# Side-chain swaps in a minibinder against a methyltransferase DNA binding domain protein

The target was a methylated-DNA-[protein]-cysteine S-methyltransferase DNA binding domain-containing protein from Enterococcaceae.

Target sequence: MNPFYQEVYELVAKVPYGKVVSYSQISWYLGKLNQARAVGRAMKYSPSHLPAHRVVRADGVLVGPSAETRRAALIAEGVFFKPNGSVDMKACSWQIPDDAFKECT

Starting binder, 77 residues: SSLFMERIERNLRMAIEQGMSDEEFARELARHITSRQLSRIADELERLGGGEGPDAFLWRVVPLVRAELMAAAEAAQ

Here is the predicted structure of the unmutated complex.
């Protein structure tokens, strides 16, 4: 497996119930500045057990054929949406802890 | 010393490898850090004596990031 994809998946596995992260937040956290598109490619192939619905665009917009399914899942988790239909990123974005990766023994 | 600063330095190396301008990197950095975190960066650079290599680039960018964060805060009002 691509080592970058593995890092993306390990981080996504840690996103809490009821919180979201953006592709650019993941890119930044992994030290891969401005590589949100590469994160998106990794998520296209993500294992089915990962909470992929918790990864959204930085502007909170859900697009594409899975958007309604992902919206329903996020609503069920208590994620807030703005009147324009985008996720309320200010309220619901997970502030990724600096030590999220370093908690392994 | 901190995991935060390690992450800053990793992204800084990427910006240098990509040939980002001061303004480009300032805009990217402002998207991902708060004013308080920017102050942590500035304090750490002063402790290190700043002024060489990647640290010189980051130091030069600090005031640009501060301007971006101030502009974003005013636009949100």
């Amino acid at each position: 497996m691509n080592p970058f994809y593995q890092e993306v998946y390990e981080l996504v596995a840690k996103v809490p119930y009821g919180k979201v992260v953006s592709y650019s937040q993941i890119s930044w956290y992994l030290g891969k500045l401005n590589q949100a598109r590469a994160v998106g490619r990794a998520m296209k192939y993500s294992p089915s057990h990962l909470p992929a619905h918790r990864v959204v665009r930085a502007d909170g917009v859900l697009v594409g054929p899975s958007a309604e399914t992902r919206r329903a899942a996020l609503i069920a988790e208590g994620v807030f949406f703005k009147p324009n239909g985008s996720v309320d990123m200010k309220a619901c974005s997970w502030q990724i802890p600096d030590d999220a990766f370093k908690e392994c023994t | 010393s901190s995991l935060f600063m390690e992450r800053i330095e990793r992204n800084l190396r990427m910006a240098i490898e990509q040939g980002m301008s001061d303004e480009e990197f300032a805009r990217e950095l402002a998207r991902h850090i708060t004013s308080r975190q920017l102050s942590r960066i500035a304090d750490e650079l002063e402790r290190l004596g700043g002024g060489e290599g990647p640290d010189a680039f980051l130091w030069r960018v600090v005031p640009l990031v501060r301007a971006e964060l101030m502009a974003a805060a005013e636009a949100a009002q």

All structures and effects on binding described here were computed predictions, not measurements.

1. For this binder, R7A was predicted to hinder binding severely. From the binder's first helix, R7 had lain against target W28 and Y29, hydrogen-bonded to Y29 and to the backbone of D98, and formed a salt bridge with D98. Alanine lacked the reach and charge for these interactions, which probably explained why the variant could not be placed reliably on the target. The starting design remained the baseline.

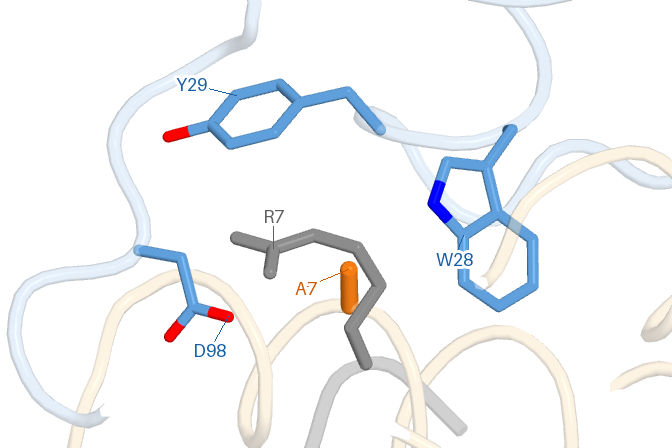
The R7A swap beside target W28, Y29 and D98, with the old side chain in gray, the new one in orange and target residues in blue. Each close-up shows one of several predicted models, with close polar atoms joined by dashes; the text follows the consensus of the predictions, so the two can differ.

2. Introduced into the binder, M14R gave a lower predicted affinity and was set aside. The methionine, in the first helix, had rested against target K32. Arginine reached target L33 and hydrogen-bonded to the backbone of G31, but it also brought a positive charge close to K32, while binder N11, Q18 and F25 each lost a contact with L33. Repulsion and these losses may have outweighed the new bond.

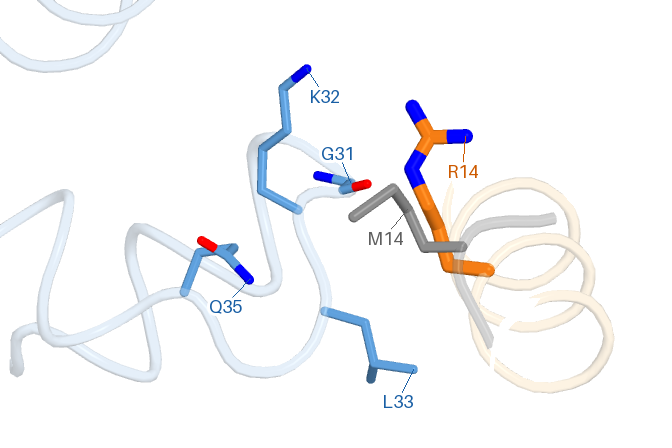
The M14R swap with target G31, K32, L33 and Q35.

3. The E6Y variant was modelled to bind far less strongly than the baseline and was dropped. Neither side chain at this first-helix position made a steady contact with the target. Elsewhere, binder N11 lost its hydrogen bond to the backbone of target L33 and binder I33 parted from target W28, although binder M14 gained a contact with L33. These indirect changes did not clearly explain so large a decline.

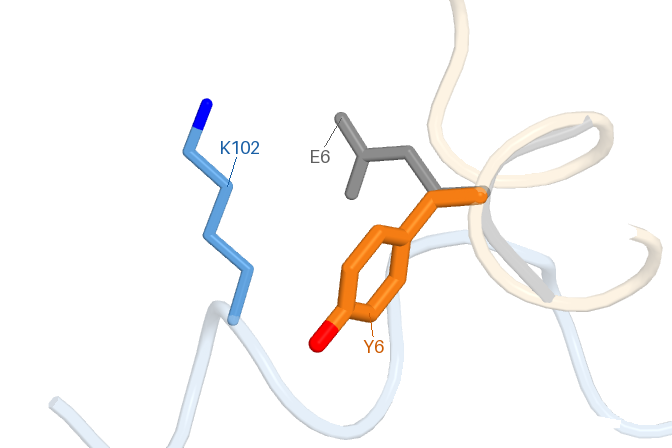
The E6Y swap shown with target K102.

4. In this binder, I33F was predicted to help binding. The isoleucine, in the loop after the second helix, had touched only target W28, whereas phenylalanine met both W28 and Y29. The larger, flat ring plausibly covered this aromatic pair better. The binder also shifted on the target: its F4 gained a contact with Y29, its L3 left target D99, and its R7 exchanged hydrogen bonds to Y29 for a salt bridge with target E7 and contact with target L30. The I33F design became the baseline.

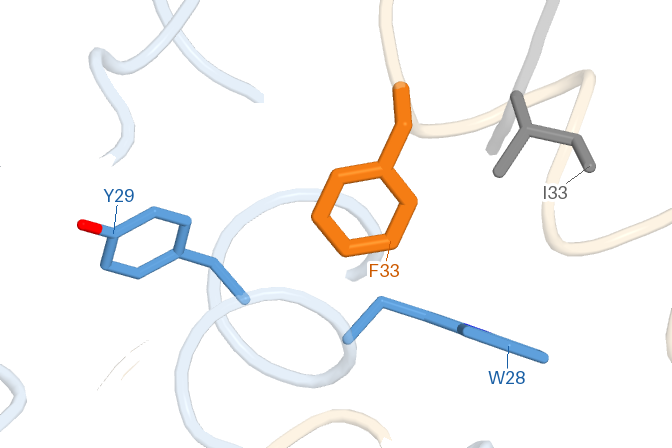
The I33F swap beside target W28 and Y29.

5. Introduced into the new baseline, F4Y gave a greatly compromised predicted affinity and was not kept. Near the start of the binder's first helix, F4 had packed against target Y29 and D98. Tyrosine added only a hydroxyl group, yet no dependable binding arrangement emerged. The site may have been unable to accommodate a polar group, which is costly to bury without a hydrogen-bonding partner.

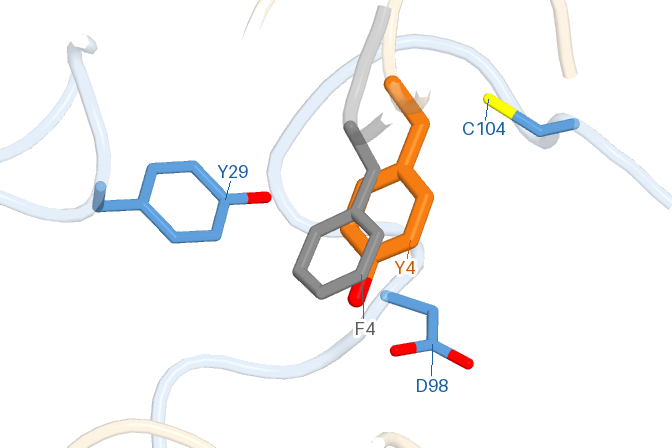
The F4Y swap with target Y29, D98 and C104.

6. The H32Q variant was expected to bind less strongly than the baseline, so histidine stayed. In the binder's second helix, H32 had hydrogen-bonded to target S24 and lain against both S24 and W28. Glutamine kept the W28 contact but bonded to the backbone of target Q25 instead. The rigid histidine ring apparently suited the space beside S24 better than a flexible amide did.

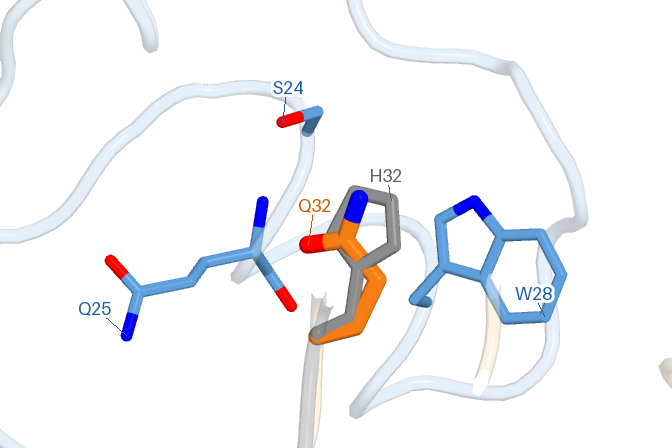
The H32Q swap with target S24, Q25 and W28.

7. For this binder, F4N was computed to hinder binding greatly and was discarded. A small polar amide replaced the ring that had touched target Y29 and D98, and the binder's position on the target became uncertain. Together with the tyrosine result, this suggested that the position depended on a fully nonpolar surface.

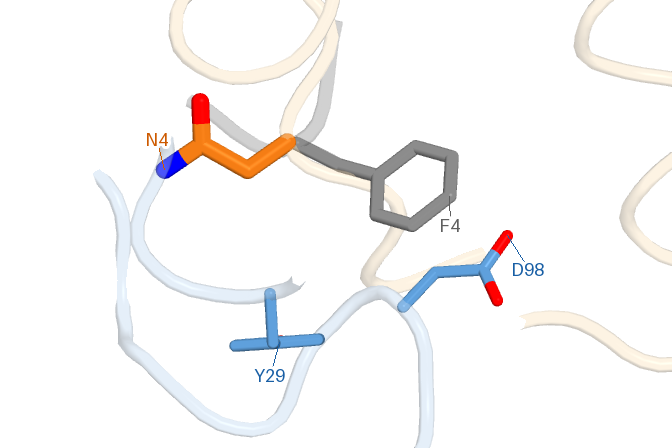
The F4N swap, with the variant laid onto the earlier design's pose, beside target Y29 and D98.

8. Placed in the binder, F4H gave a much lower predicted affinity, and F4 was retained. Histidine preserved a flat ring where phenylalanine had met target Y29 and D98, but that ring was smaller and carried two nitrogens. No convincing complex was obtained, so aromatic character alone seemed insufficient when it came with added polarity.

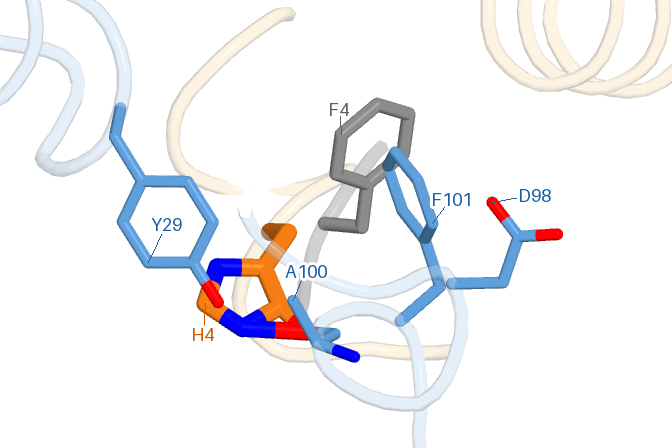
The F4H swap with target Y29, D98, A100 and F101.

9. The Q18L variant was predicted to bind more strongly than the baseline. At the end of the binder's first helix, glutamine had only grazed target L33 and N34, whereas leucine settled against N34. Binder H32 also gained a contact with target Q25, while binder M20 lost one with L33. A nonpolar side chain probably made better use of this edge than an amide that was hardly engaged. Q18L joined I33F in the baseline.

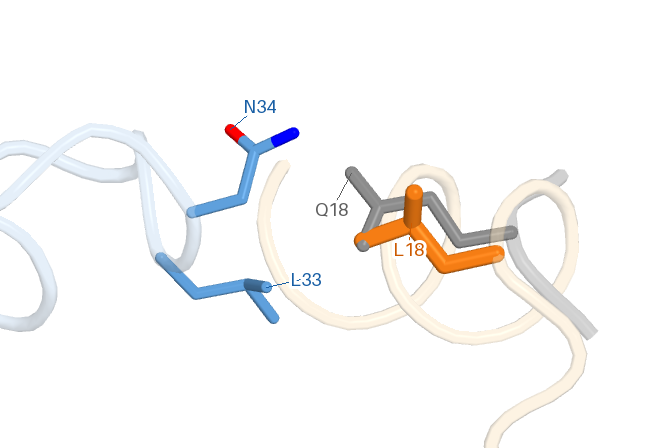
The Q18L swap beside target L33 and N34.

10. In this binder, F33H was predicted to impair binding severely, and the baseline stood. The loop phenylalanine had covered target W28 and Y29, but with histidine there the binder could not be positioned with confidence. Since isoleucine had supported a complex and phenylalanine had improved it, the site appeared to need hydrophobicity first, with a broad ring as a further advantage.

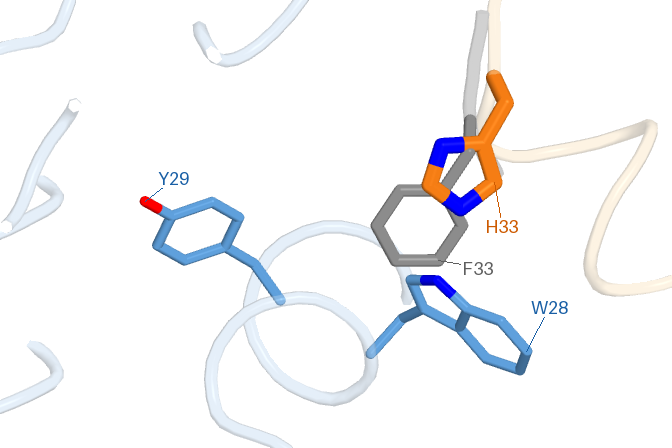
The F33H swap beside target W28 and Y29.

11. Introduced into the binder, R36A gave a reduced computed affinity and was not carried forward. From the third helix, R36 had formed a salt bridge with target D98, whereas alanine made no lasting contact. Binder N11 picked up a contact with target W28, but this apparently did not make up for the lost charge pair.

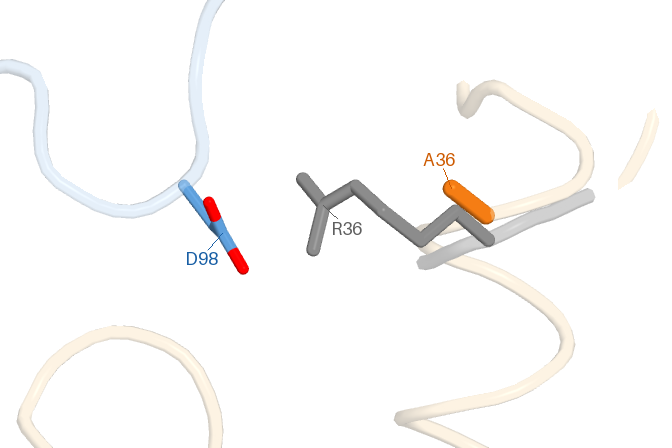
The R36A swap shown with target D98.

12. The R7Q variant was modelled to bind far more weakly than the baseline and was rejected. In the baseline, binder R7 formed a salt bridge with target E7 and lay against target L30, G31 and F101. Glutamine touched target Y29, L30 and G31 but lost E7 and F101, and binder R10 lost its hydrogen bond to the G31 backbone. As with alanine, the result pointed to a need for arginine's length, its charge or both.

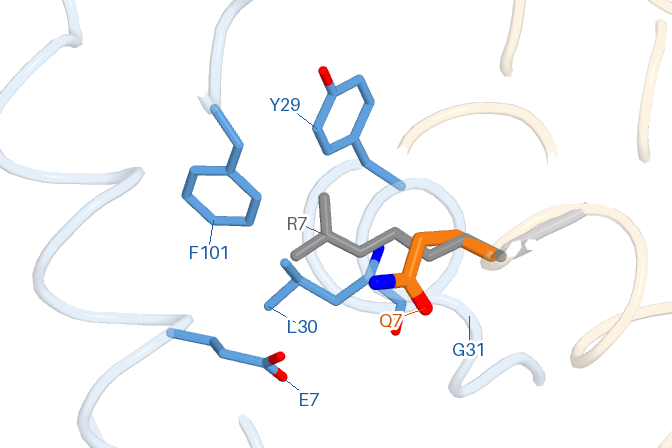
The R7Q swap with target E7, Y29, L30, G31 and F101.

13. For this binder, L29R was expected to hinder binding greatly, so leucine was kept. From the second helix, L29 had pressed against target W28, and the arginine variant yielded no trustworthy placement. Although arginine can stack on tryptophan at an exposed site, here it probably forced a charge into the nonpolar cluster around that ring.

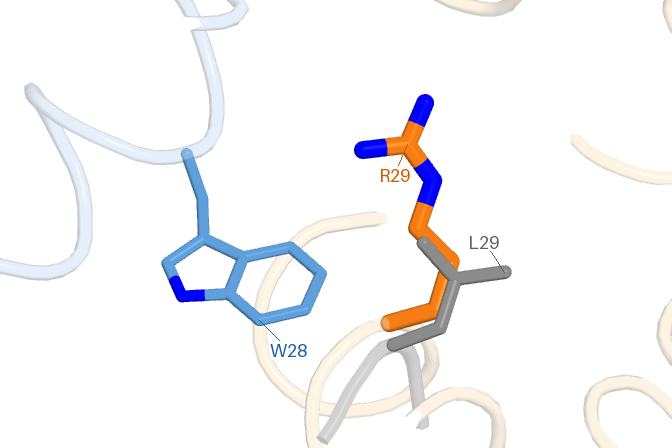
The L29R swap beside target W28.

14. Built into the binder, R10Y gave a weaker predicted affinity and was set aside. R10, in the first helix, had hydrogen-bonded to the backbone of target L30 and G31, despite lying near the positive charge of target K32. Tyrosine removed that pairing of like charges but only brushed G31. The backbone bonds seemed to be worth more than any relief from repulsion.

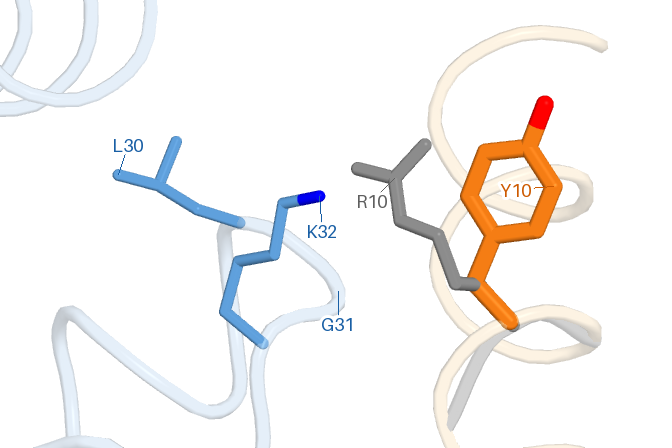
The R10Y swap with target L30, G31 and K32.

15. The R40P variant was computed to bind much less strongly than the baseline and was discarded. Binder R40 had formed a salt bridge with target D98 from the third helix, and after the swap no well-defined complex was found. Proline removed the charge and, lacking a backbone amide hydrogen, may also have distorted the helix. This trial could not separate the two effects.

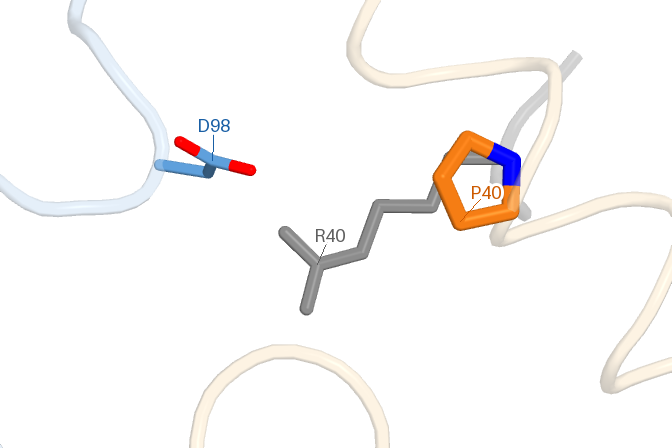
The R40P swap shown with target D98.

16. In this binder, F4D was predicted to weaken binding sharply and was dropped. Aspartate put a short, negative side chain where the ring had met target Y29 and D98, leaving the binding arrangement unresolved. Repulsion from D98 may have contributed, but the tyrosine, asparagine and histidine variants had also fared badly. Loss of a wholly nonpolar ring was the simpler common explanation.

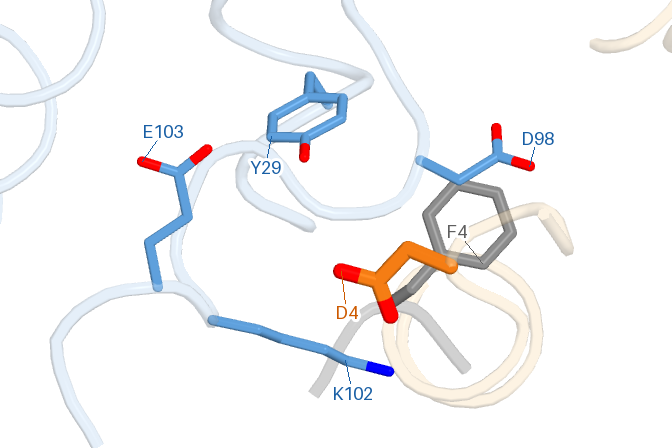
The F4D swap with target Y29, D98, K102 and E103.

17. Introduced into the binder, E28A gave a compromised predicted affinity and was not adopted. Both glutamate and alanine touched target W28 from the second helix, so the visible differences lay nearby. Binder L18 lost target N34 and binder H32 lost target Q25, while binder M20 regained target L33. Glutamate may have helped to hold the surrounding interface in register.

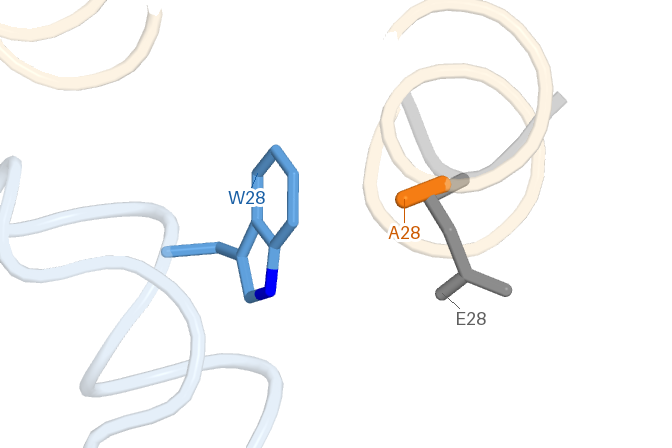
The E28A swap beside target W28.

18. The E28V variant was expected to bind far less strongly than the baseline, and glutamate stayed. Valine still touched target W28, and binder M20 again met target L33, so the contacts did not explain the decline. Both swaps at this position had removed a long, charged side chain. Valine's branching near the backbone, which suits helices poorly, may have added a further cost.

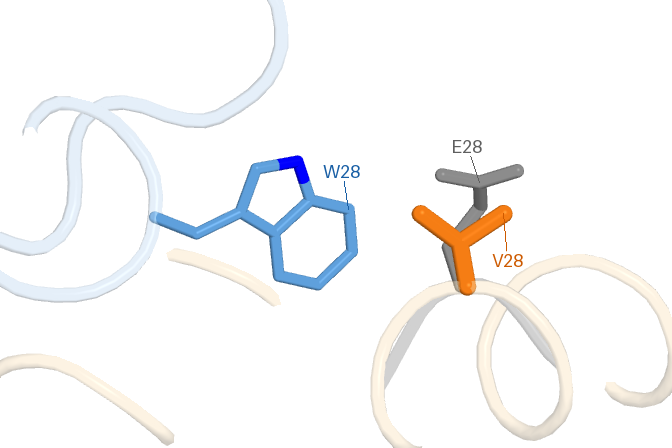
The E28V swap beside target W28.

19. For this binder, N11L was predicted to hinder binding and was not kept. From the first helix, N11 had hydrogen-bonded to the backbone of target W28, K32 and L33. Leucine lay against the same stretch but could make none of those bonds. Binder M14, L18 and F25 also lost their contacts with target K32, N34 and L33, respectively. This exposed backbone apparently needed a polar partner more than a nonpolar cover.

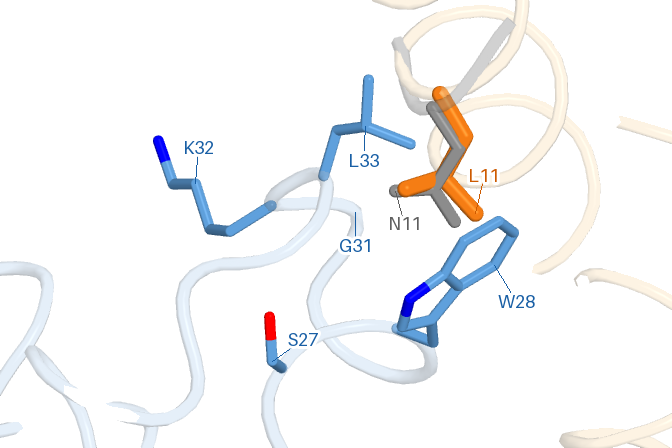
The N11L swap with target S27, W28, G31, K32 and L33.

The best design overall carried I33F and Q18L. Its interface was modelled with confidence, and it was predicted to bind far better than the starting binder.

Final binder: SSLFMERIERNLRMAIELGMSDEEFARELARHFTSRQLSRIADELERLGGGEGPDAFLWRVVPLVRAELMAAAEAAQ

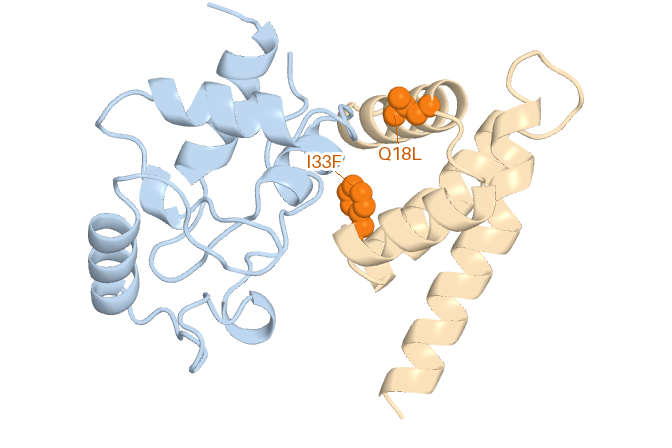
The whole final complex, with the target in pale blue, the binder in pale orange and the side chains that differ from the start as orange spheres.

The predictions favored a binder that covered target W28 and Y29 with nonpolar side chains: phenylalanine at binder positions 4 and 33 and leucine at 29, with leucine at 18 extending the packing to target N34. Around this patch they favored specific polar partners. Binder R10 and N11 hydrogen-bonded to the target backbone between W28 and L33, and binder H32 bonded to target S24. Positive charge was preferred opposite the target's acidic residues, with binder R7 facing E7 and binder R36 and R40 facing D98.

The swaps to avoid, on these predictions, were polar or charged residues at binder positions 4, 29 and 33, a positive charge at 14 beside target K32, proline at 40 in the third helix, and replacements that gave up the backbone bonds of R10 and N11 or the salt bridges. Glutamate was also best left at binder positions 6 and 28, although the contacts did not fully show why.